Nanobody mutants against an NTF2 family protein from Actinomycetota

The target is a nuclear transport factor 2 (NTF2) family protein from Actinomycetota, and its sequence here may be one domain of a larger protein. The binder is a 118-residue nanobody.

Target sequence: MTTITTAAPDVSSLVQGIEGRDGRAVAAWYAPDATLTVVDRNHPPSQPQVFTGTAQIAALLTDVCSREMTHEVRDLVVTPDRLAFTEHCTYADGTKVLCGTVATLSHGLITQQTALQVWDE

Starting nanobody: QVQLQESGGGLVQAGGSLRLSCAASGSISSFMSTGWYRQAPGKEREFVAAILRRGRTRYADSVKGRFTISRDNAKNTVYLQMNSLKPEDTAVYYCAVIYSLYSRGEYWGQGTQVTVSS

Predicted starting complex, target first:
Amino acid sequence: MTTITTAAPDVSSLVQGIEGRDGRAVAAWYAPDATLTVVDRNHPPSQPQVFTGTAQIAALLTDVCSREMTHEVRDLVVTPDRLAFTEHCTYADGTKVLCGTVATLSHGLITQQTALQVWDE
Amino acid sequence: QVQLQESGGGLVQAGGSLRLSCAASGSISSFMSTGWYRQAPGKEREFVAAILRRGRTRYADSVKGRFTISRDNAKNTVYLQMNSLKPEDTAVYYCAVIYSLYSRGEYWGQGTQVTVSS
């Protein structure tokens, strides 16, 4: 498969959307047929949670961004076709969630994303 | 999916007590935490109390010392004991499972009204 190398996209609006709880801004980064696959202790690798397409992903992001919590993006790595970062999030009750994300970019949009998450017990 | 049903709300005089219950379908102990939130008319929904998966509890400053959250895993039920109630505690009280970051938002109850008369 031939990889066409271009400059890495500017993802500042994605980061600003996550940290500012702007679900619409975050959702705009997803391609129409994108998949977001979530693996955690409740959704193990053999039974992951999958959100497919902009409607499902936007509904998820709207819900996440509506919650009383803070989000901080760290460890950002961007290439022309890949995106990775961590999200360090705290619910209003002080419960912390750490999510690690890796994603594939095509034409500046996320087409596939895997999110791994752990949280305080 | 988890479904949550609140009960135990009602009208009570200031200084009185109520006990709210939140019954869940599914295992509450499988989630990050279970908590109570409330929303008074014209105000944003605010955190009240939570019990984490391993039993640690957290309280909003406004209710600390008056409210107690507890859990009965065998009944899949979380309780909020509310003592020394004040008119300022009047609100719709919601039970919620505080899930991981990427989860569906179907884990809120429908709410139960608590009204504290002066």

The target's site includes helix residues Leu60 and Val64 and strand residues such as Val38, Met69, Glu87, Tyr91, Gln117 and Trp119. Its loops contribute Asp40 to His43, Arg67, Asp93, Asp120 and Glu121. Numbering runs sequentially along each chain and follows no antibody scheme.

Every structure and outcome here is a computed prediction, with no binding measurement behind it. Each mutant is compared with the parent, the best design up to that point, and all mutations are in the nanobody.

Mutant 1. Isoleucine goes in place of Arg54 in CDR2, which lies against the target's Glu121 and forms a salt bridge with it. The mutant scores below the parent. No reliable binding geometry emerges, so its contacts are unknown. Isoleucine cannot pair with a carboxylate, which may account for the loss.

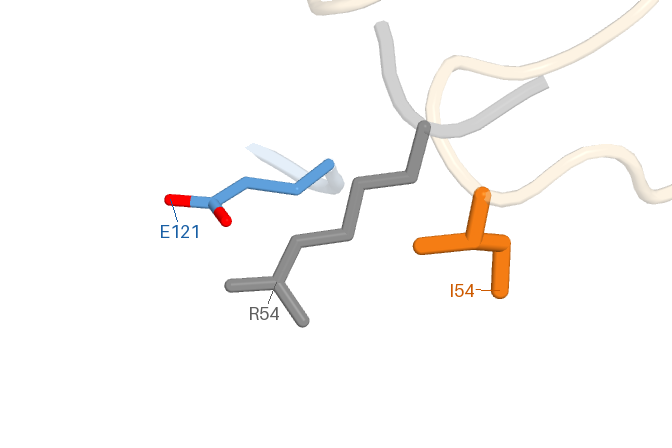
Isoleucine in place of Arg54 beside target Glu121, with the old side chain gray, the new one orange and target residues blue. Each close-up shows one of several predicted models, with close polar atoms joined by dashes; the text follows the consensus of the predictions, so the two can differ.

Mutant 2. Glutamine takes the place of Met32 in CDR1, which rests on target Tyr91, Thr95, Val97 and Trp119. The mutant is predicted to bind more weakly, and its placement on the target is uncertain. Glutamine is about as long as methionine, but its polar amide probably suits this largely nonpolar patch less well.

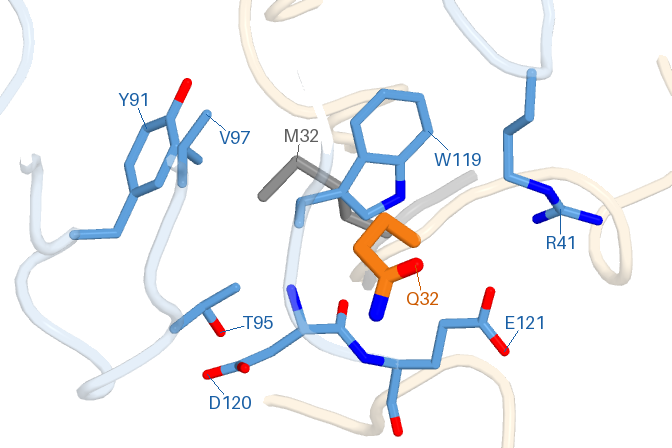
Glutamine in place of Met32, laid onto the parent's pose, near target Tyr91, Thr95, Val97 and Trp119.

Mutant 3. This mutant has tryptophan in place of Leu101 in CDR3. The leucine contacts target Val64, Met69, Glu87 and Cys89, and its backbone hydrogen bonds to Arg67 and Gln117. The mutation is expected to reduce affinity. The complex cannot be modelled with confidence, perhaps because the indole is too bulky for this pocket.

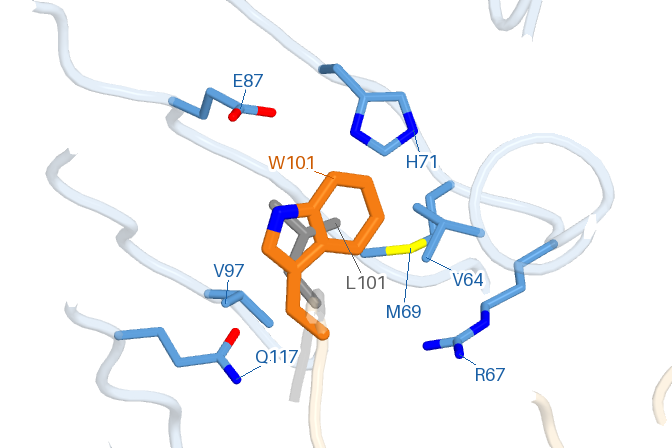
Tryptophan in place of Leu101, with target Val64, Met69, His71 and Glu87.

Mutant 4. Proline goes in place of Ser33 in CDR1, which only grazes target Asp93 and Thr95. The mutant scores below the parent and has no dependable pose. Such light contacts explain little, though proline removes both a hydroxyl and a backbone NH and could distort the end of the loop.

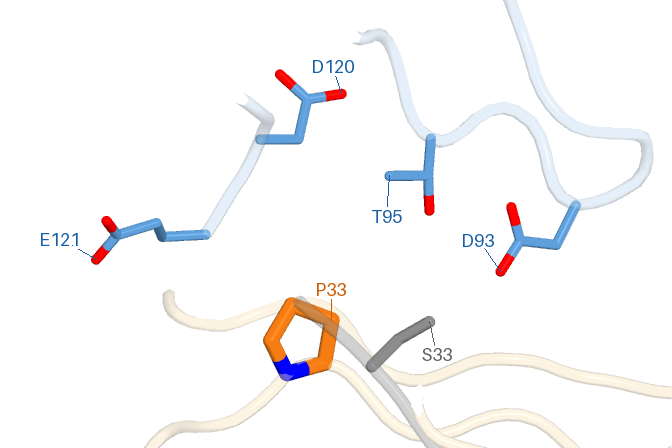
Proline in place of Ser33, near target Asp93 and Thr95.

Mutant 5. The mutation is arginine in place of Tyr102 in CDR3. The tyrosine sits among target Val38, Leu60, Cys99 and Ala115 and hydrogen bonds to Glu87, while its backbone bonds to Gln117. Binding is predicted to be weaker, and the mutant's position is unresolved. Even with Glu87 nearby, these mostly hydrophobic surroundings are probably a poor home for a charge. The starting design remains the parent.

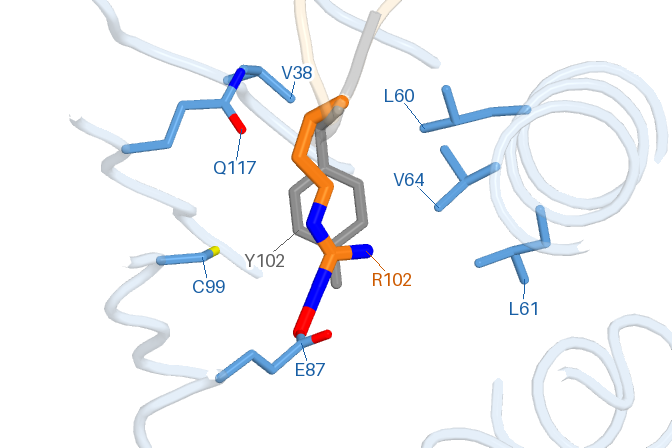
Arginine in place of Tyr102, among target Val38, Leu60, Glu87 and Cys99.

Mutant 6. CDR2 receives arginine in place of Leu52, serine in place of Arg56 and asparagine in place of Arg58, while CDR3 receives glycine in place of Ser100. Leu52 touches target Glu121, Arg56 has no stable partner, and Arg58 touches target Gly94 and bonds to the Asp93 backbone. Ser100 contacts target Gln117 and Trp119, with backbone bonds to Arg67 and Tyr91. The mutant scores far above the parent, and all four mutations are carried forward. Arg52 hydrogen bonds to target Thr95 and lies along Asp120 and Glu121, while Ser56 brushes Glu121. Asn58 keeps the bond to target Asp93, and Gly100 keeps its backbone bonds. A positive charge beside the target's acidic end is a plausible benefit, but no single mutation can be credited.

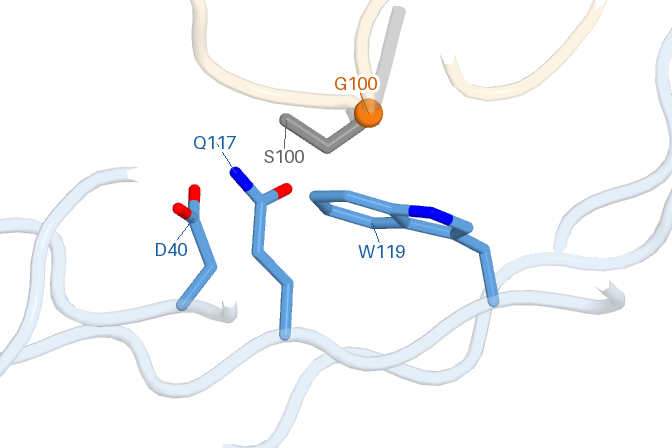
Glycine in place of Ser100, with target Asp40, Gln117 and Trp119.

Mutant 7. Phenylalanine goes in place of Leu101, which in this parent contacts target Val64, Met69, Cys89 and Val97. The mutant is predicted to bind more tightly and becomes the parent. The ring keeps those neighbors and also reaches target His71, Gln117 and Trp119, although the backbone bond to Gln117 is lost. Phenylalanine seems to fill the pocket better than leucine without the bulk of tryptophan.

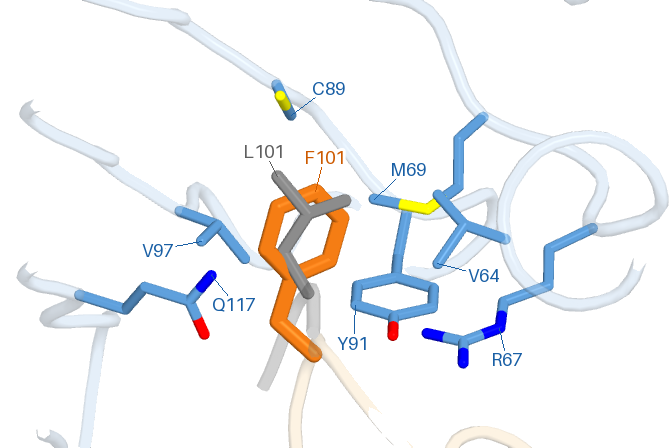
Phenylalanine in place of Leu101, with target Val64, Met69, Cys89, Val97 and Gln117.

Mutant 8. Asparagine takes the place of Tyr102, now in contact with target Leu36, Val38, Leu60, Val64, Ala115 and Gln117. The mutation is expected to reduce affinity sharply. Asn102 reaches only target Val38 and Leu60, and the binder's Tyr99 loses contact with target Asn42. A short polar side chain probably leaves much of the hydrophobic cavity empty.

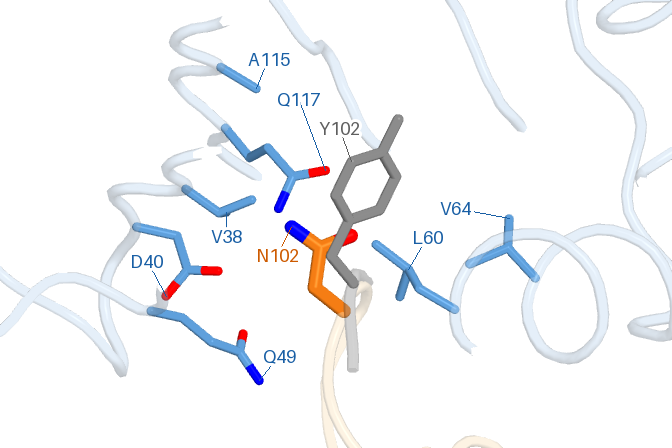
Asparagine in place of Tyr102, with target Val38, Leu60, Val64 and Ala115.

Mutant 9. This mutant has glycine in place of Arg104 in CDR3, which makes only glancing contact with target Arg67. It scores above the parent, and the glycine is kept. The Gly104 backbone hydrogen bonds to target Arg67, the binder's Ser103 gains a bond to target His43, and its Glu106 meets target Tyr91. Removing a positive charge near another, and freeing the backbone, may let the loop settle closer.

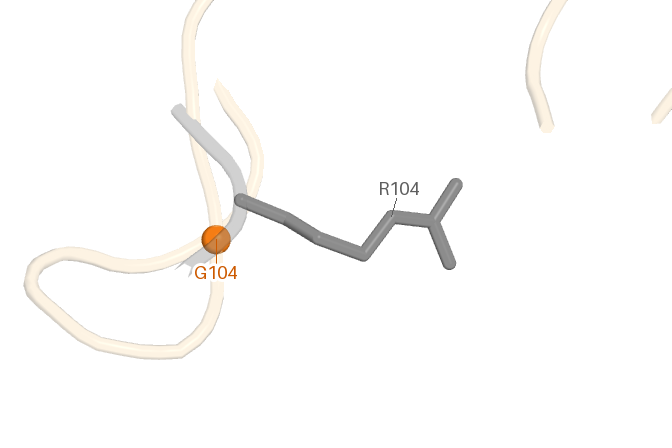
Glycine in place of Arg104, with no target residue close enough to be drawn.

Mutant 10. Leucine returns in place of Phe101, whose contacts run from target Val64 and Met69 to His71 and Trp119. The mutant is predicted to bind more weakly. Leucine regains the backbone bond to target Gln117 and touches Glu87, but loses His71, Val97 and Trp119. This agrees with mutant 7 and suggests that filling the pocket is worth more than that hydrogen bond.

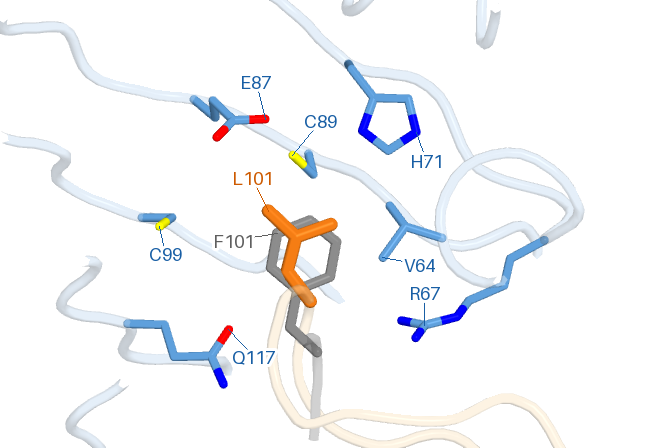
Leucine in place of Phe101, with target Val64, His71, Glu87, Cys89 and Gln117.

Mutant 11. Lysine goes in place of Met32, which in this parent lies against target Tyr91 and Trp119. The mutant scores far below the parent. Lys32 touches target Thr95 and Trp119 but leaves Tyr91 and forms no salt bridge, while the binder's Phe101 loses target Gln117 and Trp119. Together with the glutamine result, this suggests that the patch prefers a nonpolar side chain.

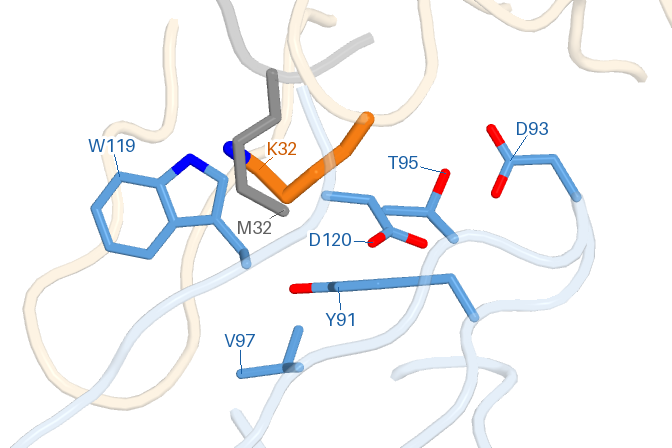
Lysine in place of Met32, with target Tyr91, Thr95 and Trp119.

Mutant 12. The mutations are serine in place of Arg54, aspartate in place of Asn58, tryptophan in place of Tyr102 and methionine in place of Glu106 in CDR3. Arg54 pairs with target Glu121, Asn58 bonds to the target's Asp93 backbone, Tyr102 fills its cavity and bonds to target Glu87, and Glu106 touches target Arg67 and Tyr91. Together the mutations are expected to reduce affinity. Ser54 bonds to the Glu121 backbone but offers no salt bridge, and Asp58 only skims the like-charged Asp93. Trp102 keeps the hydrophobic contacts without the Glu87 bond, and Met106 keeps only Tyr91. Any of these losses could contribute.

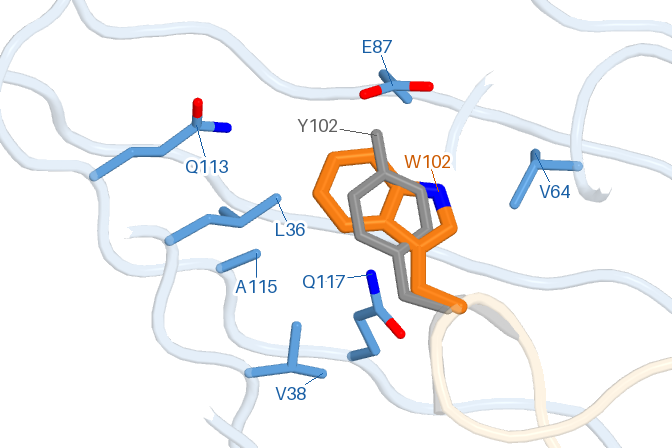
Tryptophan in place of Tyr102, with target Leu36, Val38, Val64, Glu87 and Gln117.

Mutant 13. Threonine takes the place of Ser103 in CDR3, which hydrogen bonds to target Asp40 and His43 and touches Gln49. The mutant scores about level with the parent, so serine stays. Thr103 keeps the bond to target Asp40 and adds contact with Val38, but no longer bonds to His43. The gain and loss may cancel.

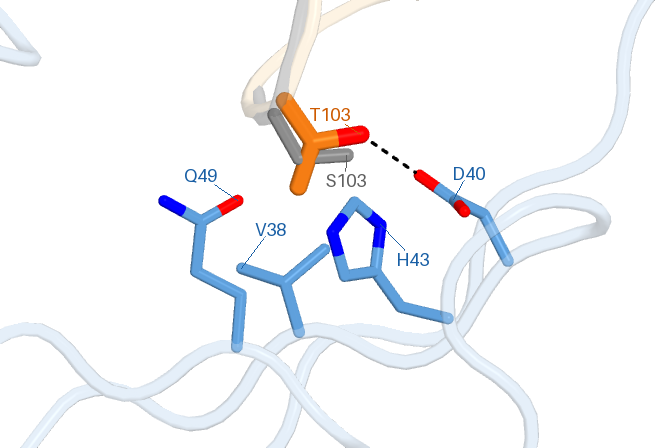
Threonine in place of Ser103, with target Val38, Asp40, His43 and Gln49.

Mutant 14. Tyrosine goes in place of Arg52, which hydrogen bonds to target Thr95, forms a salt bridge with Asp120 and touches Glu121. The mutant is predicted to bind much more weakly. The nanobody shifts, Tyr52 ends up against target Tyr91 and Asp93, and the binder's Ser33, Phe47 and Ala50 all lose target Asp93. Arginine's charge and reach appear to help hold this side of the interface in position.

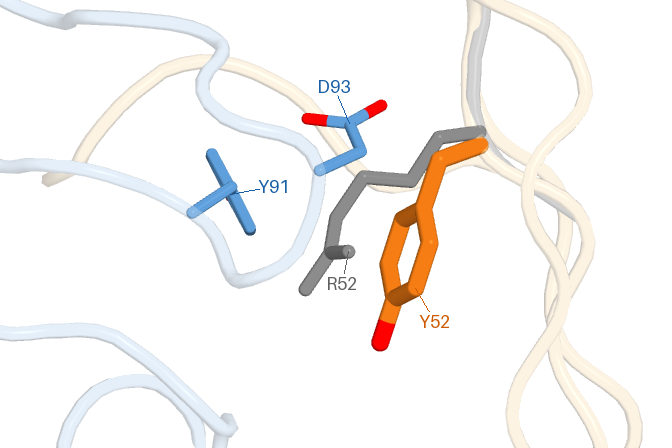
Tyrosine in place of Arg52, with the parent laid onto the new pose, beside target Tyr91 and Asp93.

Mutant 15. This mutant has glutamine in place of Asn58 and, in CDR3, phenylalanine in place of Ile98, glutamate in place of Tyr102 and arginine in place of Gly104. Asn58 bonds to the target's Asp93 backbone, Ile98 rests on target Tyr91, Tyr102 occupies its cavity, and the Gly104 backbone bonds to target Arg67. The mutant scores far below the parent, with no trustworthy model of the complex. A carboxylate in the hydrophobic cavity near target Glu87 is a likely liability, as is undoing mutant 9, but the effects cannot be separated.

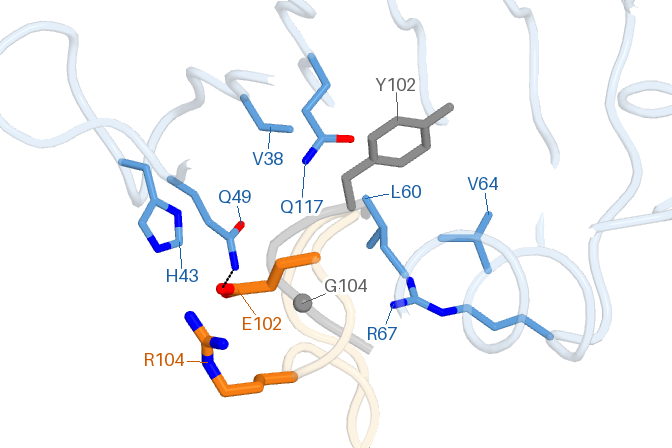
Glutamate in place of Tyr102 and arginine in place of Gly104, with target Val38, Leu60, Val64 and Arg67.

Mutant 16. The mutation is glutamate in place of Tyr99 in CDR3, which leans on target Asn42. It is expected to enhance affinity and is carried forward. The Glu99 backbone hydrogen bonds to target Asn42, and the binder's Met32 and Arg52 regain close contact with target Thr95. However, the bonds from Tyr102 to target Glu87 and from Ser103 to target His43 disappear. The new carboxylate has no evident partner, so the contacts do not clearly explain the gain.

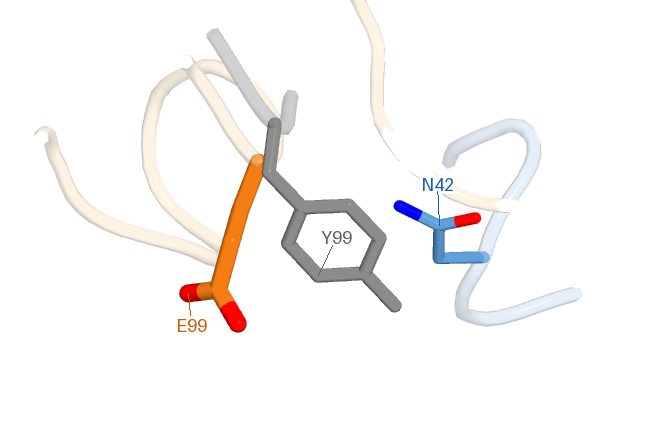
Glutamate in place of Tyr99, beside target Asn42.

Mutant 17. Phenylalanine goes in place of Gly100, whose backbone hydrogen bonds to target Tyr91. The mutant scores far below the parent. Phe100 touches target Asn42, and its backbone bonds to Arg67 instead of Tyr91. Along the loop, Glu99 loses target Asn42, Phe101 loses target Trp119 and Tyr102 loses target Leu36. The ring probably disturbs the seating of CDR3 at a position that accommodates glycine or serine.

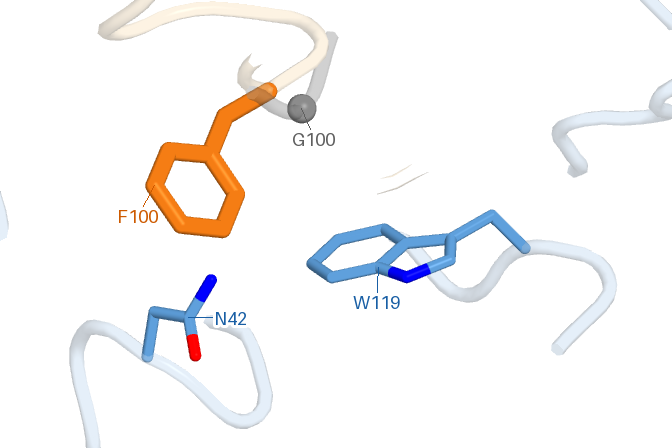
Phenylalanine in place of Gly100, with target Asn42 and Trp119.

The best design overall is mutant 16, which scores far above the start and has a confidently predicted interface. It carries Arg52, Ser56, Asn58, Glu99, Gly100, Phe101 and Gly104.

Final nanobody: QVQLQESGGGLVQAGGSLRLSCAASGSISSFMSTGWYRQAPGKEREFVAAIRRRGSTNYADSVKGRFTISRDNAKNTVYLQMNSLKPEDTAVYYCAVIEGFYSGGEYWGQGTQVTVSS

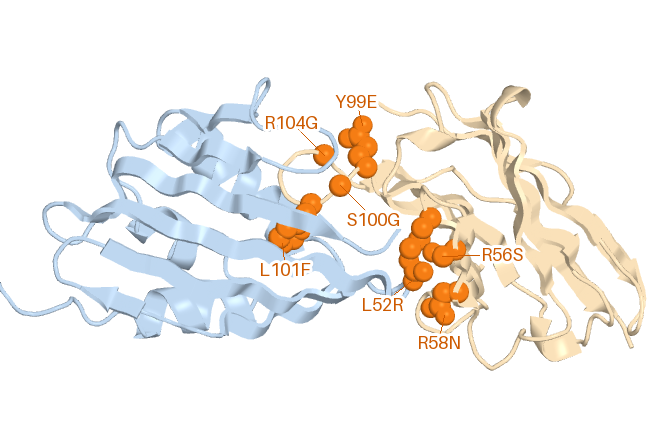
The final complex, with the target pale blue, the nanobody pale orange and side chains that differ from the start as orange spheres.

Against this target, the predictions favor a pair of aromatic residues in CDR3. Phe101 fills the pocket around target Val64, Met69, His71 and Trp119, where leucine and tryptophan both fare less well. Tyr102 covers target Leu36, Val38 and Leu60, and its bulk seems to matter more than its bond to Glu87. The surrounding loop does best with glycine at 100 and 104, serine or threonine at 103 and glutamate rather than tyrosine at 99, with backbone bonds reaching target Asn42, Arg67 and Tyr91.

Outside CDR3, the predictions favor nonpolar Met32 against target Tyr91 and Trp119, and arginines at 52 and 54 facing target Asp120 and Glu121. Ser33 and Asn58 supply hydrogen bonds to target Asp93. They disfavor polar or charged side chains at 32, small polar or charged ones at 102, a bulky ring at 100, proline at 33, arginine at 104 and loss of the positive charge at 52 or 54.